# What Ferredoxin-1 Asks of a Nanobody

The target is Ferredoxin-1, from Cyanobacteriota.

Target sequence: MTVYQVRLINEAQGLDCTIPVPDDQYILDIAKDNGIRLPSGCEQGDCSVCVAKLLNGQVDQREQKFLRPAEIALGYTVTCVAYPRSDCTLYTHQEQVLYQSSLYHQPNSD

Starting nanobody, our first baseline, numbered straight along the chain: QVQLQESGGGLVQAGGSLRLSCAASGRSFLIDFAGWYRQAPGKERELVATINVQGITAYADSVRGRFTIARDNAKNTVYLQMNSLNPEDTAVYYCNADIFEEERLTLEDYWGQGTQVTVSS

Structure prediction before any mutation:
């Protein structure tokens, strides 16, 4: 079992904390154990409430069921089912940004 | 202040290849999420390829198998290798990245100025 340092940041939330997360634990769970208030919803990887952006490092979110491949490739991370695989940094509270950043969708207004 | 700079565009014959580069200046997390977009005259800007800090990639269907996105973290640069080009690939190509600004603790979206790719038949 390896313990990674996971930095959680969001300027608007006043958040810049680093927590020790074992590689067999979900990032969201350990954040809650450390008293850090992060958005949570289903906690089963099939909603977007807990989504963050991965700024640096590696995570494993193989159990996630919500994000499309392009969203994963943009760095979106479902923290309720994400394991750290290195020291990493996440920008939290990204659900609204996710929905505003649709890359393939422009409504036809004609 | 972080800036994105594209290079590598130009004129190429159909079937040819080009390699685009996008470099960012600044400090840590300088290319946090990177994508290439393109816009042909009279068309909407469209996603071509993306790569995240883990190296996970995604491609538009129209370029899959022909284009390859890669990042070189040591050079703080993202590349788009474009093979088997056809005239429909003619467009201005833009790089886009979210950049984390440590001093302000902000994550900001940046766009390059664009580089022209023209594929002749």
């Amino acid at each position: 079992m390896t313990v990674y340092q996971v930095r959680l940041i969001n300027e608007a939330q006043g958040l810049d904390c680093t927590i020790p997360v074992p590689d067999d634990q979900y990032i969201l769970d350990i954040a809650k154990d450390n008293g850090i208030r992060l958005p949570s919803g289903c906690e089963q990887g099939d909603c977007s409430v807990c989504v963050a952006k991965l700024l640096n490092g590696q995570v494993d979110q193989r159990e996630q069921k919500f994000l499309r491949p392009a969203e994963i490739a943009l760095g979106y991370t479902v923290t309720c089912v994400a394991y750290p695989r290195s020291d990493c940094t996440l920008y939290t509270h990204q659900e609204q940004v996710l929905y505003q950043s649709s890359l393939y969708h422009q409504p036809n207004s004609d | 202040q972080v800036q994105l700079q594209e290079s590598g565009g130009g004129l190429v014959q159909a079937g040819g290849s080009l390699r685009l580069s996008c470099a960012a200046s600044g400090r840590s997390f300088l290319i946090d999420f990177a994508g290439w977009y393109r816009q042909a005259p009279g068309k909407e800007r469209e996603l071509v390829a993306t790569i995240n800090v883990q190296g996970i990639t995604a491609y538009a269907d129209s370029v899959r198998g022909r284009f390859t996105i890669a990042r070189d973290n040591a050079k703080n640069t993202v590349y788009l290798q474009m093979n088997s080009l056809n005239p429909e690939d003619t467009a201005v190509y833009y790089c886009n990245a979210d950049i984390f600004e440590e001093e302000r603790l902000t994550l900001e979206d940046y766009w390059g100025q664009g580089t022209q790719v023209t594929v002749s038949s």

Nothing here was measured in the laboratory; the structures and the binding effects alike are computational predictions.

## CDR2 at the target's 54–59 stretch

Let's begin with a mutant that carried three mutations: phenylalanine 33 to valine in CDR1, and isoleucine 51 to phenylalanine and glutamine 54 to tryptophan in CDR2. In the baseline, Phe33 lay against the target's Lys53, Leu74 and Gly75, while Ile51 made only slight contact with the target's Ala73. Gln54 was busier: it packed on the target's Leu54 and Gln58, and hydrogen-bonded to Gln58 and to the backbone of Val59.

Computed binding went down sharply, and the model could no longer place the nanobody with confidence, so there were no new contacts to read. One likely factor is that tryptophan could not replace glutamine's paired hydrogen bonds, though three mutations shared the blame. The baseline stayed.

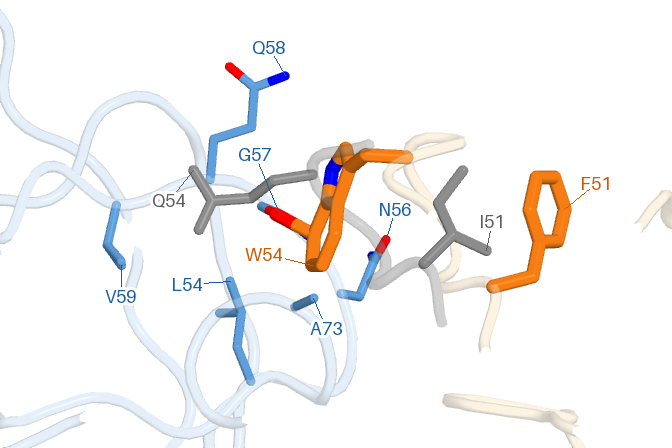
Glutamine 54 to tryptophan and isoleucine 51 to phenylalanine, with the old side chains in gray, the new ones in orange and target residues including Leu54, Gln58, Val59 and Ala73 in blue. Throughout, dashed lines are the polar contacts of just the one model drawn; the discussion ignores those that don't recur across predictions.

## CDR3 at the target's Tyr91

The second mutant had a single mutation, leucine 107 to alanine, in CDR3. Leu107 had packed against the target's Lys53, Leu55 and Tyr91. How much can one trimmed side chain matter?

Predicted affinity fell by a large margin, and no trustworthy placement came back. With only one mutation, the loss belonged to it. Alanine is hydrophobic too, but much smaller, so it probably left that contact poorly filled. We kept the baseline.

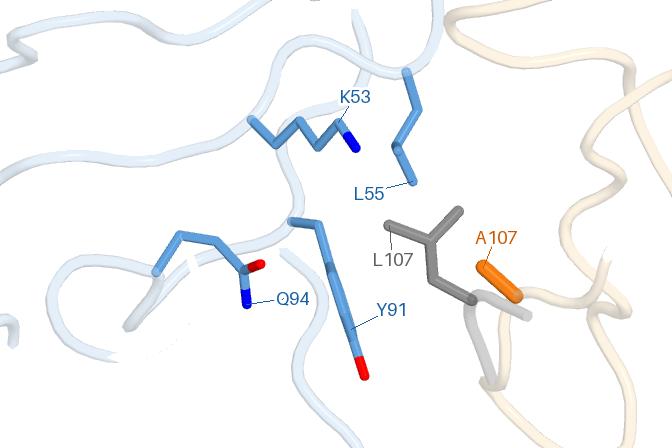
Leucine 107 to alanine, with the target's Lys53, Leu55, Tyr91 and Gln94.

## CDR2 between two target segments

Next came phenylalanine 33 to leucine, asparagine 52 to isoleucine, and glutamine 54 to leucine. Phe33 and Gln54 had the contacts we have just met. Asn52, in CDR2, hydrogen-bonded through its side chain to the backbone of the target's Ile72, shared a backbone-to-backbone hydrogen bond with Ala73, and packed on Ala73.

Computed binding dropped steeply, again without a reliable pose. Isoleucine and leucine side chains cannot hydrogen-bond, so the polar contacts of Asn52 and Gln54 were probably missed. The trio cannot be separated, and the baseline was unchanged.

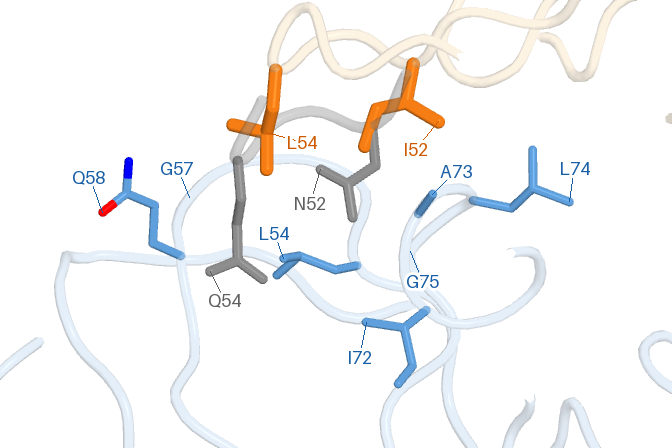
Asparagine 52 to isoleucine and glutamine 54 to leucine, with target residues including Leu54, Gln58, Ile72 and Ala73.

The fourth mutant combined glutamine 54 to phenylalanine, alanine 58 to methionine, and aspartate 98 to glutamine. Besides Gln54, this touched Ala58, a CDR2 residue resting on the target's Ala70, and Asp98, a CDR3 residue in a salt bridge with the target's Lys53.

Predicted affinity fell far below the baseline's, and the binder's position became uncertain. Phenylalanine offers no side-chain hydrogen bond at 54, which may have contributed, but this mutant alone could not say which mutation did the damage. None was carried forward.

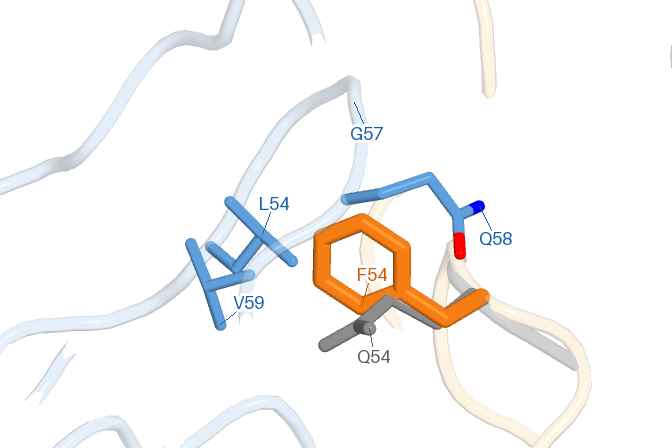
Glutamine 54 to phenylalanine, laid onto the earlier design's pose, with the target's Leu54, Gly57, Gln58 and Val59.

## CDR3 near the target's Arg7 and Glu11

Now isoleucine 51 to lysine, asparagine 52 to leucine, and leucine 105 to phenylalanine. Ile51 still had its slight touch on the target's Ala73, and Asn52 its hydrogen bonds. Leu105, in CDR3, packed on the target's Ile9, Glu11 and Asp16, while its backbone hydrogen-bonded to Tyr91.

Computed binding went down heavily, with no dependable arrangement of the two chains. Leucine at 52 could not have kept the side-chain hydrogen bond, a plausible part of the loss. The other two mutations remained equally under suspicion, and the baseline held.

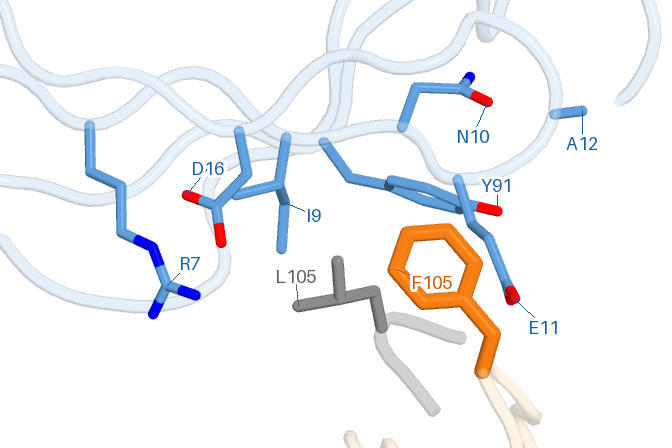
Leucine 105 to phenylalanine, with target residues including Arg7, Ile9, Glu11, Asp16 and Tyr91.

The sixth mutant paired glutamine 54 to serine with glutamate 102 to tryptophan. Gln54 had its contacts with the target's Leu54, Gln58 and Val59; Glu102, in CDR3, formed a salt bridge with the target's Arg7.

Again there was a large fall in predicted affinity, and no pose to rely on. Serine is polar, but probably too short to cover what glutamine reached. Glutamate 102 changed at the same time, so the cause stayed open and the baseline stayed put.

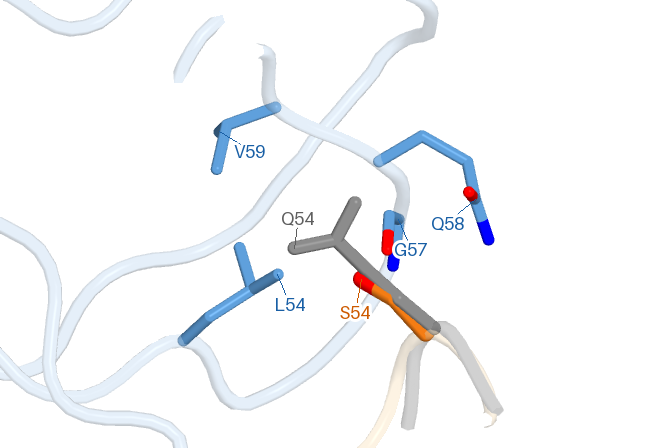
Glutamine 54 to serine, laid onto the earlier design's pose, with the target's Leu54, Gly57, Gln58 and Val59.

## CDR1 beside the target's Lys53

Consider phenylalanine 33 to serine, glycine 55 to aspartate, and threonine 106 to isoleucine. Phe33 packed on the target's Lys53, Leu74 and Gly75. Gly55, in CDR2, had no steady target contact, and Thr106, in CDR3, packed on the target's Glu11.

This time computed binding went up, and all three mutations entered the baseline. Ser33 hydrogen-bonded to the target's Lys53 and to the backbone of Leu74, and still packed on Leu74. Asp55 touched nothing steadily; Ile106 kept the contact with Glu11. Elsewhere, the binder's Asp32 gained a salt bridge with Lys53, while Glu102 lost its own with Arg7 and Leu105 lost its packing on Ile9 and Asp16. Serine's polarity probably suited this spot, but the gain belonged to the trio.

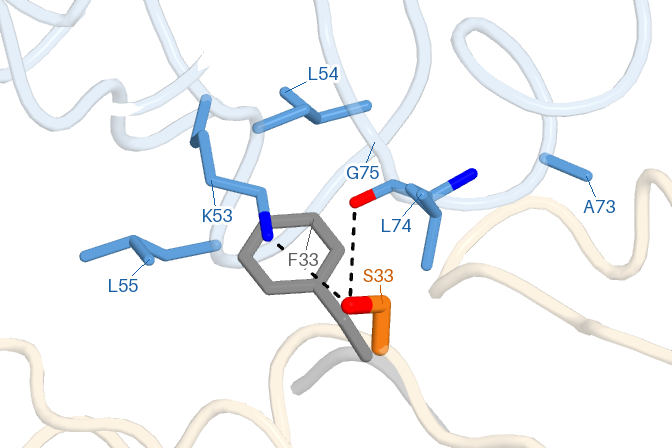
Phenylalanine 33 to serine, with target residues including Lys53, Leu54, Ala73 and Leu74.

From that new baseline came aspartate 32 to phenylalanine, aspartate 98 to glutamine, and phenylalanine 100 to tryptophan. Asp32, in CDR1, now bridged to the target's Lys53 and packed on Leu55. Asp98 bridged to the same lysine. Phe100, in CDR3, packed on the target's Ile9, Leu55 and Tyr91.

Predicted affinity fell sharply and confidence in the pose went with it. Tryptophan's larger ring system may not have fitted where Phe100 had been, but the contacts could not assign the loss. The baseline did not move.

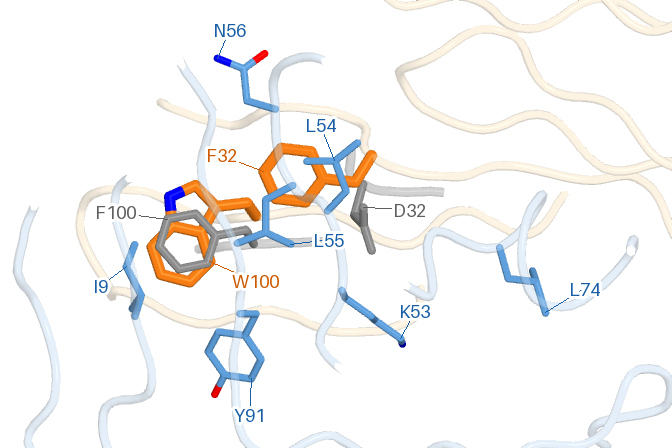
Aspartate 32 to phenylalanine and phenylalanine 100 to tryptophan, with target residues including Ile9, Lys53, Leu55 and Tyr91.

## CDR2 revisited

Here is a cleaner question: glutamine 54 to phenylalanine, by itself. Gln54 still packed on the target's Leu54 and Gln58 and made its hydrogen bonds to Gln58 and the Val59 backbone.

Computed binding went down by a large amount, and the placement was lost. In this baseline, that one mutation was enough. Phenylalanine's inability to replace the side-chain hydrogen bonds is the likeliest reason. Glutamine stayed.

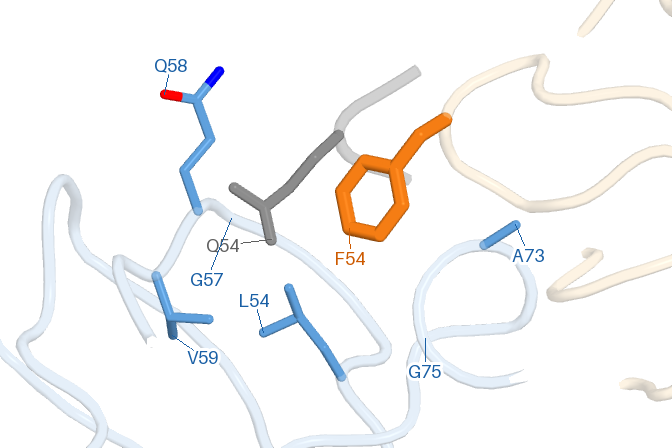
Glutamine 54 to phenylalanine, with target residues including Leu54, Gln58, Val59 and Ala73.

The following mutant joined glutamine 54 to aspartate with alanine 58 to lysine. The old residues were the same Gln54 and the small Ala58 against the target's Ala70.

Predicted affinity dropped far below the baseline, with no settled pose. Aspartate can hydrogen-bond, but it is shorter than glutamine and negatively charged, which probably made it a poor stand-in. Lysine 58 may have hurt as well; neither mutation was kept.

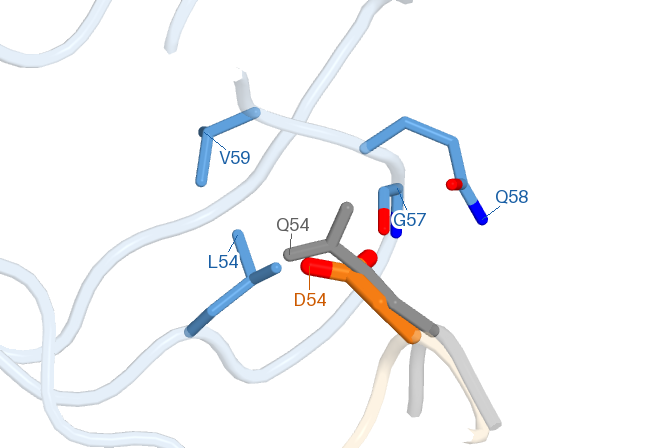
Glutamine 54 to aspartate, laid onto the earlier design's pose, with the target's Leu54, Gly57, Gln58 and Val59.

Then asparagine 52 to phenylalanine, phenylalanine 100 to alanine, and arginine 104 to asparagine. Asn52 held its hydrogen bonds to the target's Ile72 and Ala73, Phe100 packed on Ile9, Leu55 and Tyr91, and Arg104, in CDR3, only grazed Glu11.

The computed result was much worse, and the interface could not be modelled confidently. Alanine probably gave up much of the hydrophobic surface Phe100 had supplied, though the asparagine change was just as exposed to blame. The baseline carried on.

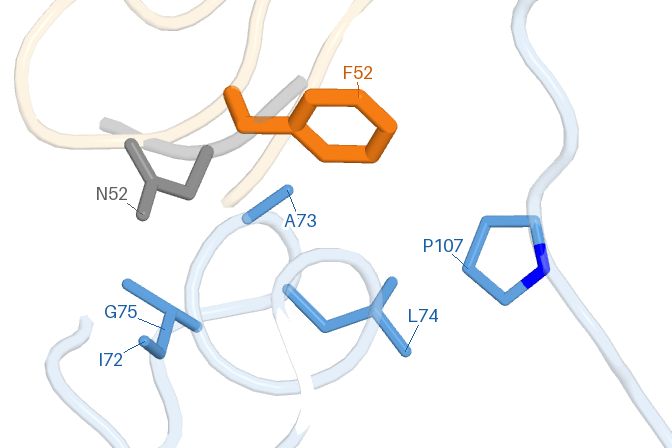
Asparagine 52 to phenylalanine, with target residues including Ile72, Ala73, Leu74 and Pro107.

## CDR1 and CDR3 around the target's Lys53

Next, isoleucine 31 to leucine and aspartate 98 to histidine. Ile31, in CDR1, had no steady target contact; Asp98 held its salt bridge with the target's Lys53.

Computed binding went up, and both mutations joined the baseline. Leu31 still had no steady contact. His98 hydrogen-bonded to Lys53 and packed on it, while Glu102 regained its salt bridge with the target's Arg7 and Leu105 its packing on Ile9. Histidine's ability to combine polar contact with packing may have helped, but leucine 31 shared the credit.

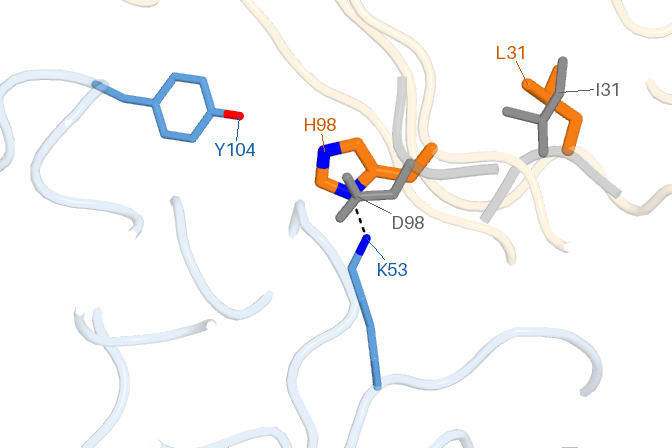
Aspartate 98 to histidine and isoleucine 31 to leucine, with the target's Lys53 and Tyr104.

What about aspartate 32 to methionine with serine 33 to phenylalanine? Asp32 bridged to the target's Lys53 and packed on Leu55; Ser33 hydrogen-bonded to Lys53 and the Leu74 backbone, and packed on Leu74.

Predicted affinity fell heavily, although this pose could be read. Met32 kept only Leu55. Phe33 packed broadly, on Lys53, Leu54, Leu55, Leu74 and Gly75, and the binder's Ile106 gained Glu11. Yet Asn52 lost its hydrogen bonds to Ile72 and Ala73, and Thr50 its packing on Ala73. The added hydrophobic contact apparently did not make up for lost polar contact. The pair was dropped.

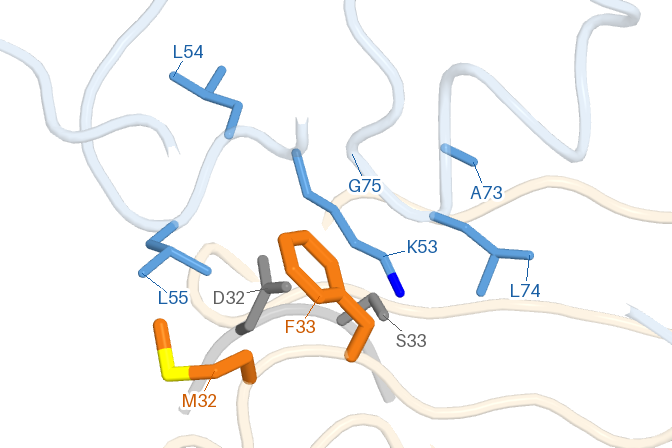
Serine 33 to phenylalanine and aspartate 32 to methionine, with target residues including Lys53, Leu54, Leu55 and Leu74.

Another trio: aspartate 32 to threonine, asparagine 52 to threonine, and leucine 105 to lysine. Asp32 and Asn52 had their baseline contacts, and Leu105 packed on the target's Ile9 and Glu11 with its backbone hydrogen bond to Tyr91.

Computed binding stayed about level, so the baseline was retained. Thr32 packed on Leu55, and Thr52 on Ala73 and Leu74, without Asn52's hydrogen bonds. Lys105 still packed on Ile9 and Glu11 and gained a salt bridge with Asp16, but sat near the like-charged Arg7 and lost the bond to Tyr91. Those gains and losses may have balanced.

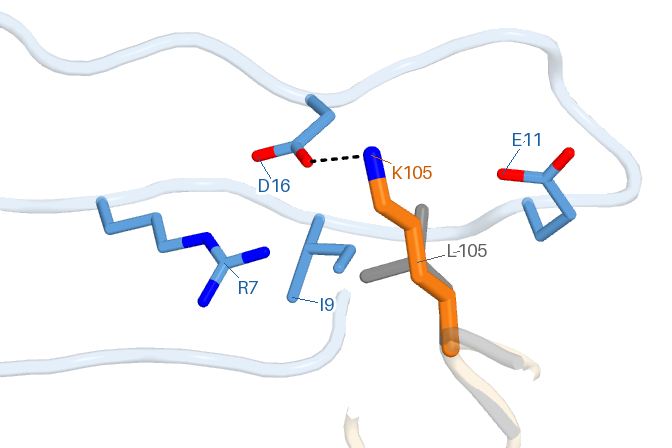
Leucine 105 to lysine, with the target's Arg7, Ile9, Glu11 and Asp16.

Now aspartate 32 to serine, alone. The aspartate still had its salt bridge with the target's Lys53 and its packing on Leu55.

Predicted affinity rose, and serine 32 became part of the baseline. It hydrogen-bonded to the backbone of the target's Leu54 and kept Leu55, while Ile106 gained packing on Glu11. The small, uncharged polar side chain probably suited this backbone contact better than the salt bridge it replaced.

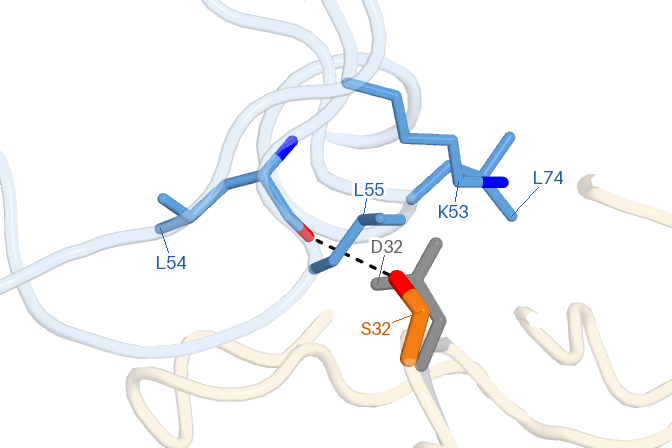
Aspartate 32 to serine, with the target's Lys53, Leu54, Leu55 and Leu74.

Finally, histidine 98 to asparagine. His98 hydrogen-bonded to and packed on the target's Lys53.

Computed binding was essentially unchanged, and histidine stayed. Asn98 made the same two kinds of contact with Lys53, which probably explains the near tie, although Ile106 lost its packing on Glu11.

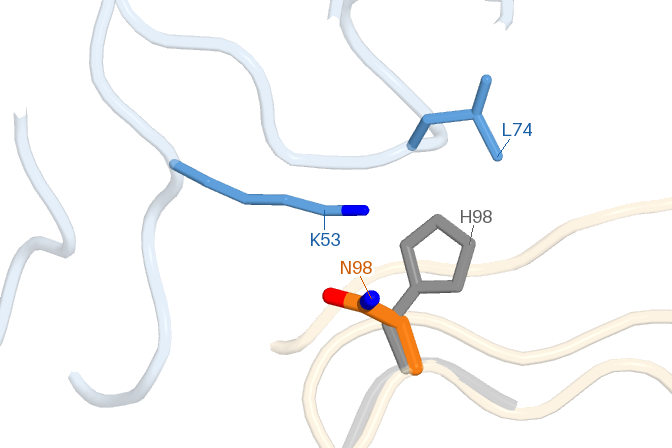
Histidine 98 to asparagine, with the target's Lys53 and Leu74.

## The complete interface

The best design was therefore the serine 32 mutant, which also carried leucine 31, serine 33, aspartate 55, histidine 98 and isoleucine 106. Its predicted affinity was far above the starting design's, and its modelled interface was confident.

Final nanobody sequence: QVQLQESGGGLVQAGGSLRLSCAASGRSFLLSSAGWYRQAPGKERELVATINVQDITAYADSVRGRFTIARDNAKNTVYLQMNSLNPEDTAVYYCNAHIFEEERLILEDYWGQGTQVTVSS

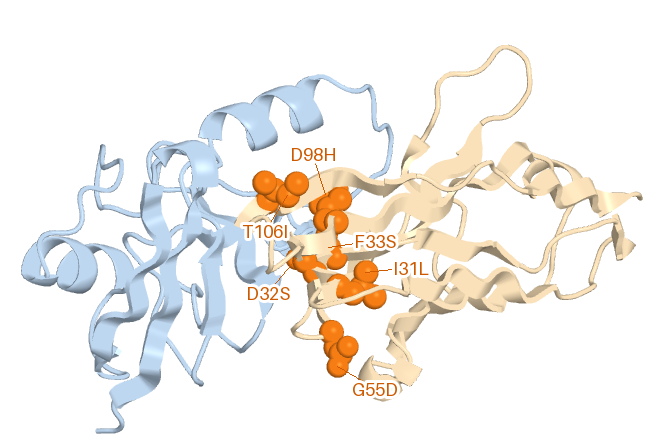
The whole final complex, with the target in pale blue, the binder in pale orange and the side chains that differ from the start as orange spheres.

## What this target wants from a binder

The predictions favor glutamine at 54, long enough to pack on the target's Leu54 while hydrogen-bonding to Gln58 and Val59. Every replacement tried there went with a large loss, and phenylalanine did so alone. They also favor a full-sized leucine at 107, against Lys53, Leu55 and Tyr91; alanine alone was costly. Phenylalanine 100 serves the same hydrophobic area, but its replacements were tested only in groups.

Around the target's Lys53, small polar residues look best at 32 and 33. Serine 32 earned its gain alone; serine 33 arrived in a trio. At 98, histidine and asparagine were nearly equal, so a negative charge facing this lysine does not seem essential.

Asparagine 52 is a sensible choice for reaching Ile72 and Ala73. Its hydrophobic replacements all sat in failing groups, but threonine held level in one trio, so the preference is tentative. Leucine 105 suits Ile9 and Glu11, with lysine possibly tolerated. Glutamate 102 matches Arg7 in charge, though one improved design lacked that bridge. Small alanine 58 fits beside Ala70; larger replacements were never tested alone.

What to avoid, then, is trading Gln54's hydrogen bonds for hydrophobic bulk, trimming Leu107, or judging a CDR1 mutation by how much surface it covers.